The target is small ribosomal subunit protein uS10 from an unclassified Mycoplasma.

Target sequence: MQKLRIRLKAYDSKVLDESIKKIVEVLQGLEADIRGPIPLPTKIEKYTILRSVHKHKDSREQFERRTHVRLMDIYNPNNNIINKLKSLSLPSSVNIEIKF

Starting antibody Fv, numbered sequentially along each chain: VH: QVQLPESGPRLVKPSETLSLTCSVSGESINNDDYIWTWIRQHPGKGLEWIGNIYRYGYNNYSPSLKTRLTISIDTSKNQFYLRLNSATAADTAVYYCARAVAKLLSRGNYVWIIDVWGQGTTVTVSS VL: DIVMTQSPLSLPVTPGEPASISCRSSQSLLDSDGDNALDWYLQKPGQSPQLLIYLASKRFSGVPDRFSGSGSGTYFTLKISRVEAEDVGVYYCMQSVEVELTFGQGTKVEIK

This is the structural model for those sequences.
């Protein structure tokens, strides 16, 4: 059994899920055998930024960045499916990793 | 504490649609990190995975049930649903809803586990 | 789909004695990271299943250390070092290497 695994990452979950919808629609049009997509844990990175440079006052502001991750598997992909995946046009904010 | 009570008719006639609701309490179903799952257990037998859905409505179905199965989610009601068309006596089972979570592995791959189960509801398909 | 086969299907035990359950998969459960996507669940009489072991050998939160898991690839073992009365029930292995989850048939553990 041949399996192709796709991992997608983005900071914006809406953009990520719109991209996944496009990928799923393309793959369904090629009659691919798809499993997923499924969410992987969101990576959260927290930052503290000082809001004041005045020596006698300390003020802080906290920000966070979320990296959303989705996974899908494609079973027994043919060359047409593989080539279509490699040629996909996705927003630059979406990172795609394909593992054979 | 998260709870997943199942509800729906306990008796379903053959050829009718088996419909169940899972009401999630103690957390929001509107969560990026969880997959919502249906599993059933036939009388005196083992567990069978039915399918899953995550909060944006993407579904994965057991191949043996796929042609009859619909799983859906309503984040505003904090609920997800099972519909199994054309019920037969073979669909008689205890039905569980469950929460699955992915555990990240040391090299960035994943495994997922079912860490919260509902109490189960018995559905009988009979005349 | 991946077929999971448990042995034995019925296991009568004496309290205080060890117990061992095996699980065999039709395909390797070893993922690309070198981890085995094999879980063990216990369903006590009248209860829902509960997670015991994940990744073949890791105990889930709150699980007593008398439970241990081992194995790799296609063959896995759950051991109970000293069976207690509360350990009765049906034990299931489950693979999670694929999105489509499959369970073993179950092993019924009973106290004599």

All structures and changes in binding described here are a computational model's predictions, not measurements.

The first trial made the heavy-chain changes D33N/Y34W in CDR-H1 and scored level with the starting design, which remained the reference. Heavy-chain N33 hydrogen-bonded to target T42, including its backbone, just as the aspartate had, so this contact apparently needed a polar group but no charge. Heavy-chain position 34 only grazed target P39 with either ring.

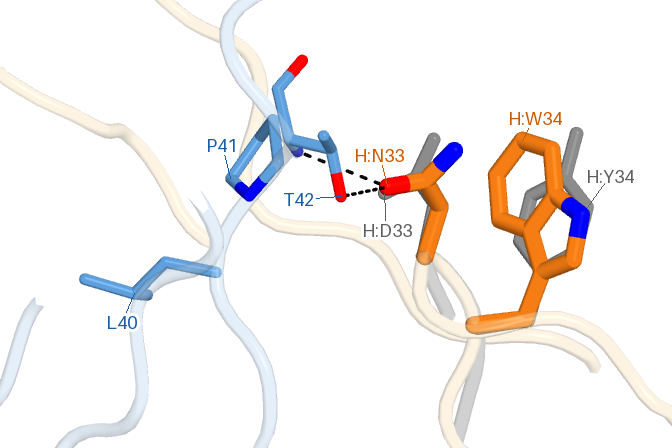
Heavy-chain D33N/Y34W near target L40, P41 and T42, with old side chains in gray, new ones in orange and target residues in blue. In every panel, a dashed line is a polar contact in that particular model; only those that persist from model to model count as bonds in the text.

Heavy-chain R107D, in CDR-H3, neither outperformed nor underperformed the reference in silico and was set aside. Neither side chain held a lasting contact with the target, which may explain why reversing the charge mattered so little. The neighboring heavy-chain G108 lost its backbone hydrogen bond to target R7 at no evident net cost.

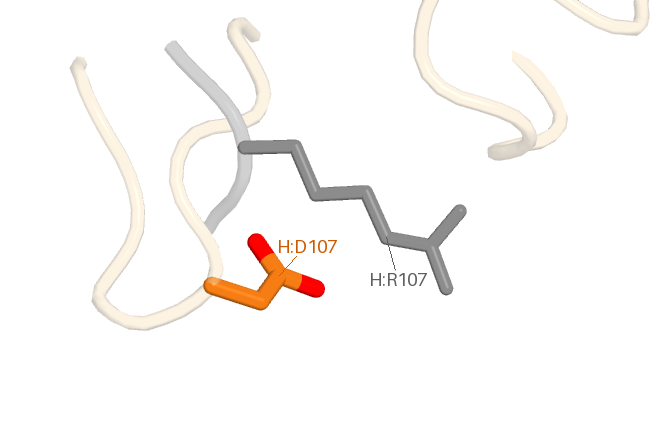
Heavy-chain R107D, with the old binder laid onto the new pose and no target residue close enough to be drawn.

With heavy-chain D32E, the design scored about the same, and the reference stood. The aspartate had formed a hydrogen bond to target H68 and a salt bridge with target R70. Glutamate, longer by a methylene group, kept both and also hydrogen-bonded to target T42. The site seemed to accept either acid.

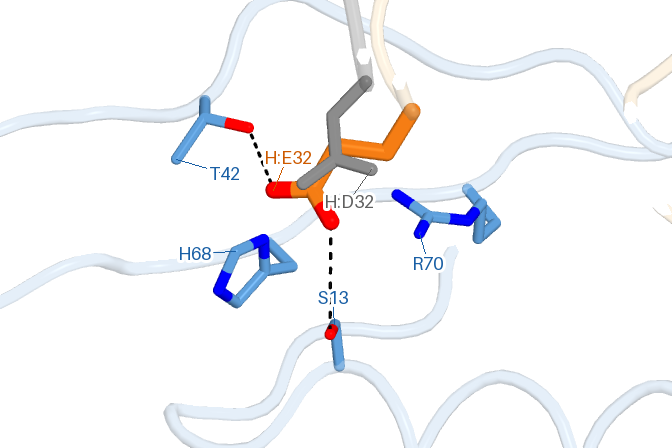
Heavy-chain D32E with target S13, T42, H68 and R70.

Heavy-chain A102V scored on a par with the reference and was not kept. The CDR-H3 alanine had rested against target L40, and valine reached target I38 as well. This hydrophobic stretch of target loop had room for a branched side chain, but the added contact brought no predicted benefit.

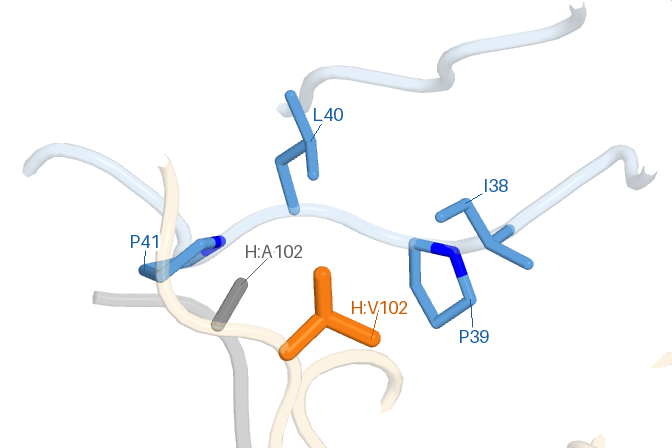
Heavy-chain A102V beside target I38, P39, L40 and P41.

The next trial combined heavy-chain Y54F/Y58R with light-chain V99A, and it underperformed the reference in silico. In the reference, heavy-chain Y54 lay against target P39 and R70 and hydrogen-bonded to the latter, heavy-chain Y58 covered target I20 and P37, and light-chain V99 leaned on target R35. The variant could not be placed reliably on the target, so its contacts were unknown. Removing a hydroxyl, putting a charge on a nonpolar patch and shortening a side chain could each have hurt. All were discarded.

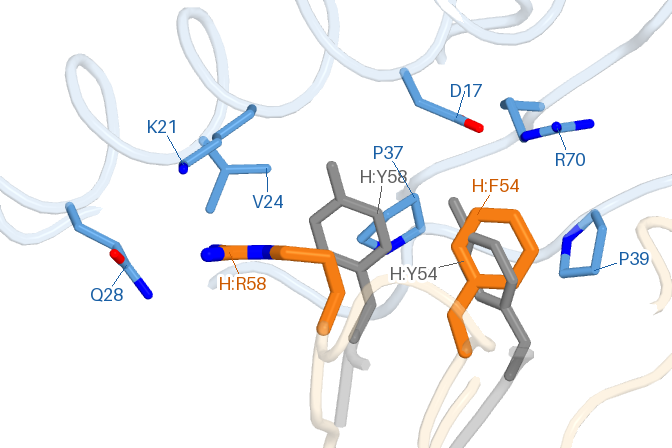
Heavy-chain Y54F/Y58R with target D17, K21, V24, Q28, P37, P39 and R70.

Heavy-chain G108W scored above the reference and replaced it. Glycine had offered only a backbone hydrogen bond to target R7. Tryptophan made its backbone bond to target R5 and spread across target strand residues R5, R7, E97, I98 and K99. Heavy-chain R107 now lay against target R7 and took over the backbone bond to it, despite their like charges. Long charged side chains have nonpolar stems, and covering these with a broad indole ring probably accounted for the gain.

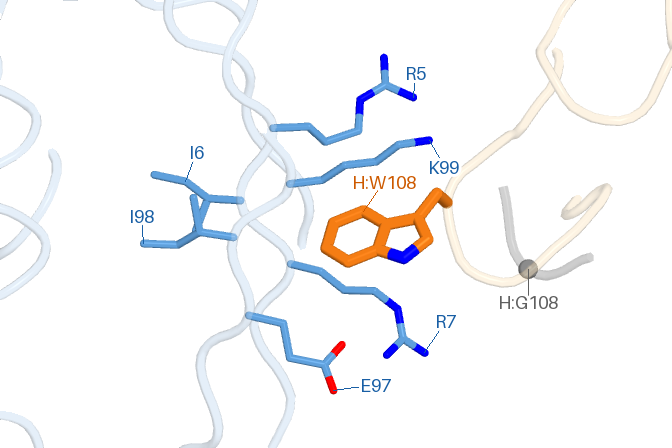
Heavy-chain G108W with target R5, I6, R7, E97, I98 and K99, the old binder laid onto the new pose.

On that background, heavy-chain D32E/N60D outperformed the reference in silico and was carried forward. Heavy-chain E32 kept the bonds to target H68 and R70 while escaping the aspartate's closeness to target D17, another acid. In CDR-H2, D60 preserved the asparagine's hydrogen bond to the backbone of target G36 and also settled against target R35, whose positive charge could suit it. Heavy-chain Y54 shifted from target R70 toward G36 and I38. Although D32E alone had been neutral, that was in a different reference, so neither change could be given the credit.

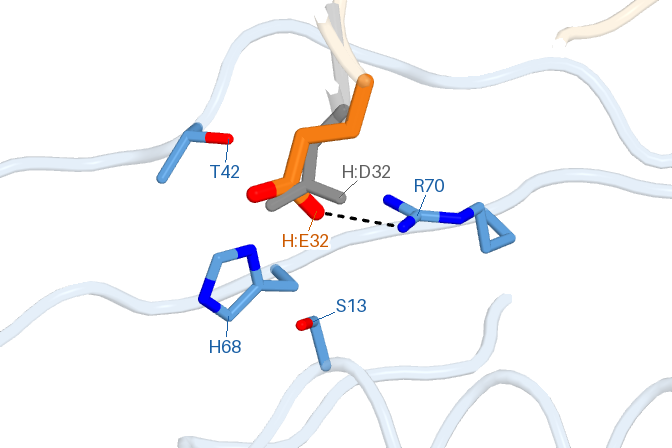
Heavy-chain D32E shown against target S13, T42, H68 and R70.

Heavy-chain Y34F scored much like the reference and was dropped. Phenylalanine merely brushed target P39, as tyrosine and tryptophan had. The position appeared too peripheral for the choice of aromatic ring to matter.

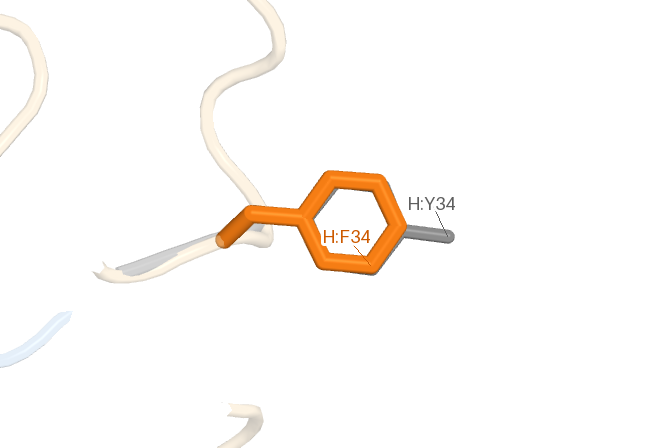
Heavy-chain Y34F, with no target residue near enough to be drawn.

The heavy-chain combination Y58I/N109E/Y110F scored neither above nor below the reference, which stayed in place. Heavy-chain position 58 moved from target V24 and P37 to Q28 and I34. Heavy-chain E109 turned a glancing contact with target R5 into a salt bridge, and F110 sat on target I38, L40 and L71 as the tyrosine had. Meanwhile, heavy-chain D60 lost its bond to target G36, and Y54 left target P39. Gains and losses may have canceled.

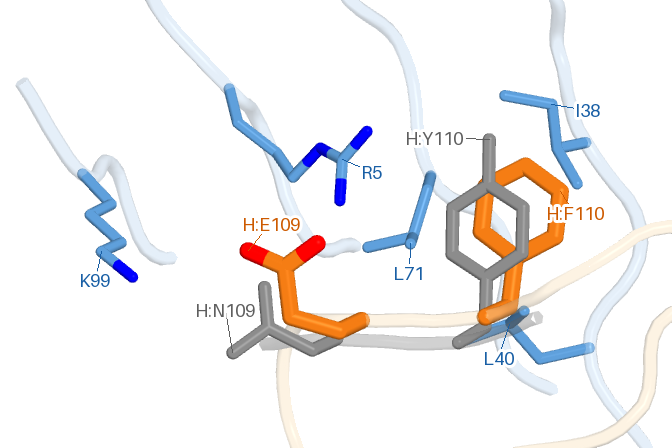
Heavy-chain N109E/Y110F with target R5, I38, L40, L71 and K99.

For heavy-chain E32R/Y54H, the design scored below the reference and was rejected. Arginine at heavy-chain position 32 made no persistent contact, giving up the bonds to target H68 and R70, as might be expected of a cation facing another arginine. The smaller heavy-chain H54 still met target P39 but no longer G36 or I38. Heavy-chain R55 also lost its salt bridge with target D17. Either change could have caused the decline.

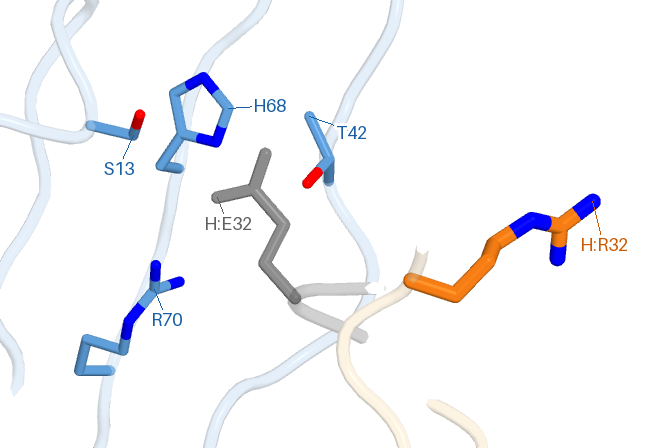
Heavy-chain E32R with target S13, T42, H68 and R70.

Heavy-chain V111S outperformed the reference in silico and became the new one. Neither valine nor serine at this CDR-H3 position engaged the target consistently, so direct contacts did not explain the result. Heavy-chain R107 was no longer close to the like charge of target K9, which hinted at an indirect effect on the loop.

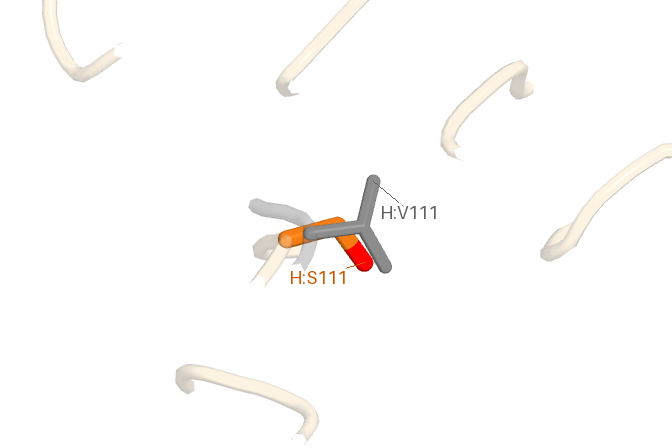
Heavy-chain V111S, with no target residue within drawing range.

Heavy-chain D60Y/Y110F underperformed in silico, leaving the reference unchanged. Heavy-chain Y60 lay against target R35 and hydrogen-bonded to it, but lacked the aspartate's bond to the backbone of target G36. Heavy-chain Y54 withdrew from target G36 and I38 and bonded to R70. Since heavy-chain F110 retained the tyrosine's contacts with target R5, I38, L40 and L71, the bulky, uncharged residue at position 60 was the likelier cause, although it was not tested alone.

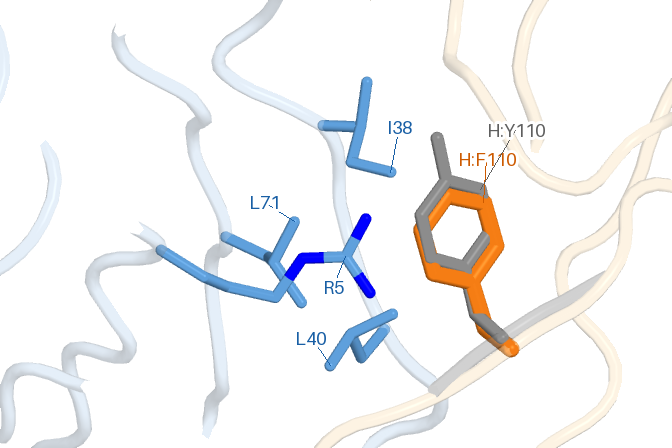
Heavy-chain Y110F beside target R5, I38, L40 and L71.

The single heavy-chain change Y110D scored far below the reference and was discarded. Aspartate formed salt bridges with target R5 and R35 and still touched I38 and L71, but it lost L40. Heavy-chain R107 also lost a salt bridge with target E97. Replacing a ring with a small carboxylate probably left the hydrophobic patch poorly covered and put a charge where shedding water was costly. The new salt bridges did not make up for the loss.

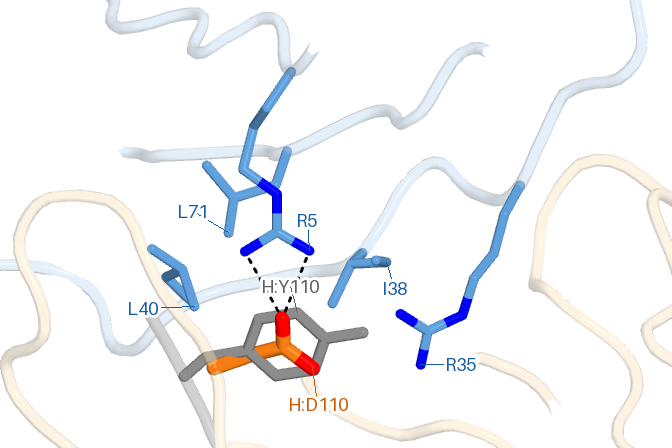
Heavy-chain Y110D with target R5, R35, I38, L40 and L71.

Heavy-chain Y56T/N109E roughly matched the reference in silico and was not adopted. In CDR-H2, threonine stayed against target D17 but lacked the tyrosine's hydrogen bond to it. Heavy-chain E109 only skimmed target R5, as the asparagine had, so its earlier salt bridge did not appear to be a dependable feature.

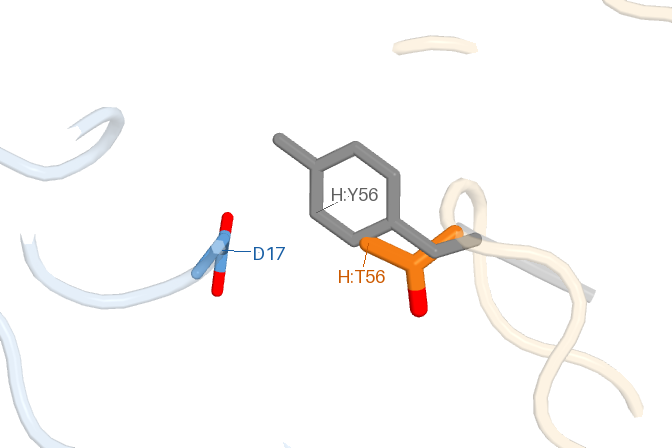
Heavy-chain Y56T next to target D17.

With heavy-chain Y56T/Y58I/L104Q, the design scored above the reference and took its place. Heavy-chain T56 again gave up the hydrogen bond to target D17, but now rested on both D17 and K21 in the target helix. Heavy-chain I58 traded target V24 for K21 while keeping P37. In CDR-H3, Q104 lay against target L40 and P41, which leucine had scarcely reached. The gain came even though heavy-chain E32 lost its salt bridge with target R70 and R107 again approached target K9. Smaller CDR-H2 side chains may have fitted the helix better, but Y56T and Y58I had each appeared in a neutral combination, and L104Q was never isolated.

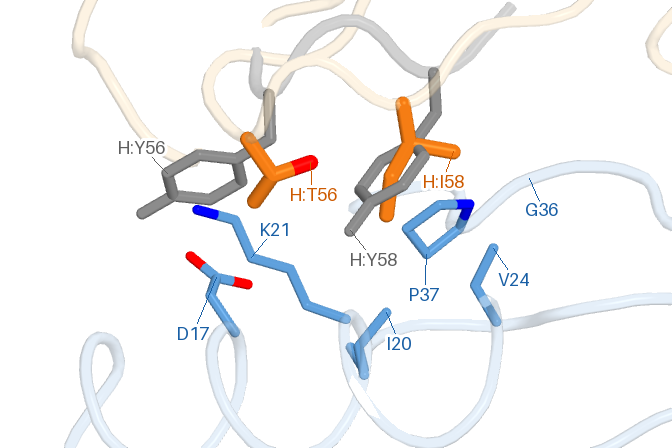
Heavy-chain Y56T/Y58I with target D17, I20, K21, V24, G36 and P37.

Heavy-chain I35L/W112L outperformed the reference in silico, and both changes were kept. In CDR-H1, L35 held on to target P39 but released I38. In CDR-H3, L112 took up contact with target I38, whereas the tryptophan had had no stable partner on the target. Heavy-chain D60 also regained contact with target R35. The leucines may have shared this nonpolar loop more comfortably, though their separate contributions were unknown.

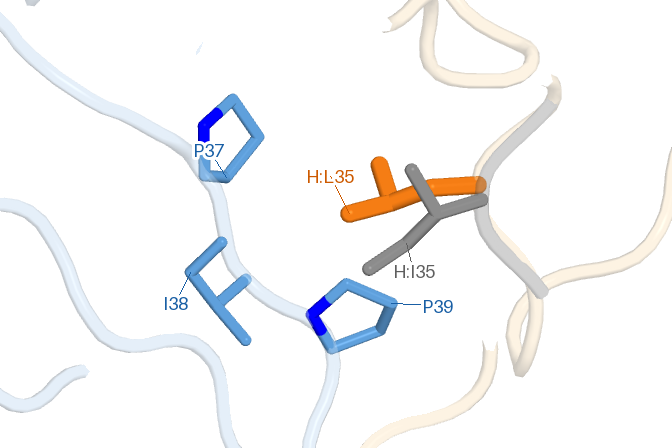
Heavy-chain I35L with target P37, I38 and P39.

That design was the best overall and scored far above the start, with a confidently predicted interface. It carried heavy-chain D32E/I35L/Y56T/Y58I/N60D/L104Q/G108W/V111S/W112L and an unchanged light chain.

Final design: VH: QVQLPESGPRLVKPSETLSLTCSVSGESINNEDYLWTWIRQHPGKGLEWIGNIYRTGINDYSPSLKTRLTISIDTSKNQFYLRLNSATAADTAVYYCARAVAKQLSRWNYSLIIDVWGQGTTVTVSS VL: DIVMTQSPLSLPVTPGEPASISCRSSQSLLDSDGDNALDWYLQKPGQSPQLLIYLASKRFSGVPDRFSGSGSGTYFTLKISRVEAEDVGVYYCMQSVEVELTFGQGTKVEIK

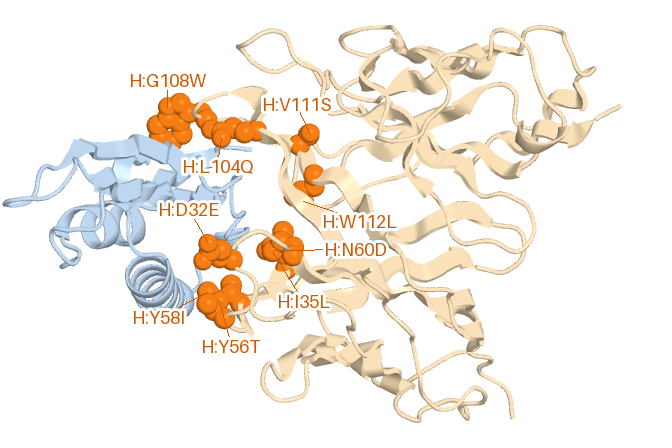
The whole final complex, with the target in pale blue, the binder in pale orange and side chains that differ from the start as orange spheres.

Taken together, the predictions favored nonpolar cover for the target loop from P37 to P41 and for target L71. This meant an aromatic ring at heavy-chain position 110, supported by Y54, L35, A102, L112 and light-chain V99, with the polar Q104 lying along target L40 and P41. The clearest gain in direct contact came from tryptophan at heavy-chain position 108, across the target strands bearing R5, R7 and E97 to K99. Serine was favored over valine at heavy-chain position 111, for reasons that remained unclear.

Around this core, the favored design had an acid at heavy-chain position 32 for target S13 and H68, a hydrogen-bonding side chain at 33 for target T42, and aspartate at 60 for target R35 and G36. Heavy-chain R55 paired with target D17 and R107 with target E97, while the compact T56 and I58 met the target helix.

The predictions argued most strongly against trading the ring at heavy-chain position 110 for an acid, even one that made salt bridges. Less certainly, because the changes came in groups, they disfavored arginine at heavy-chain positions 32 and 58, tyrosine at 60, replacing Y54, and shortening light-chain V99.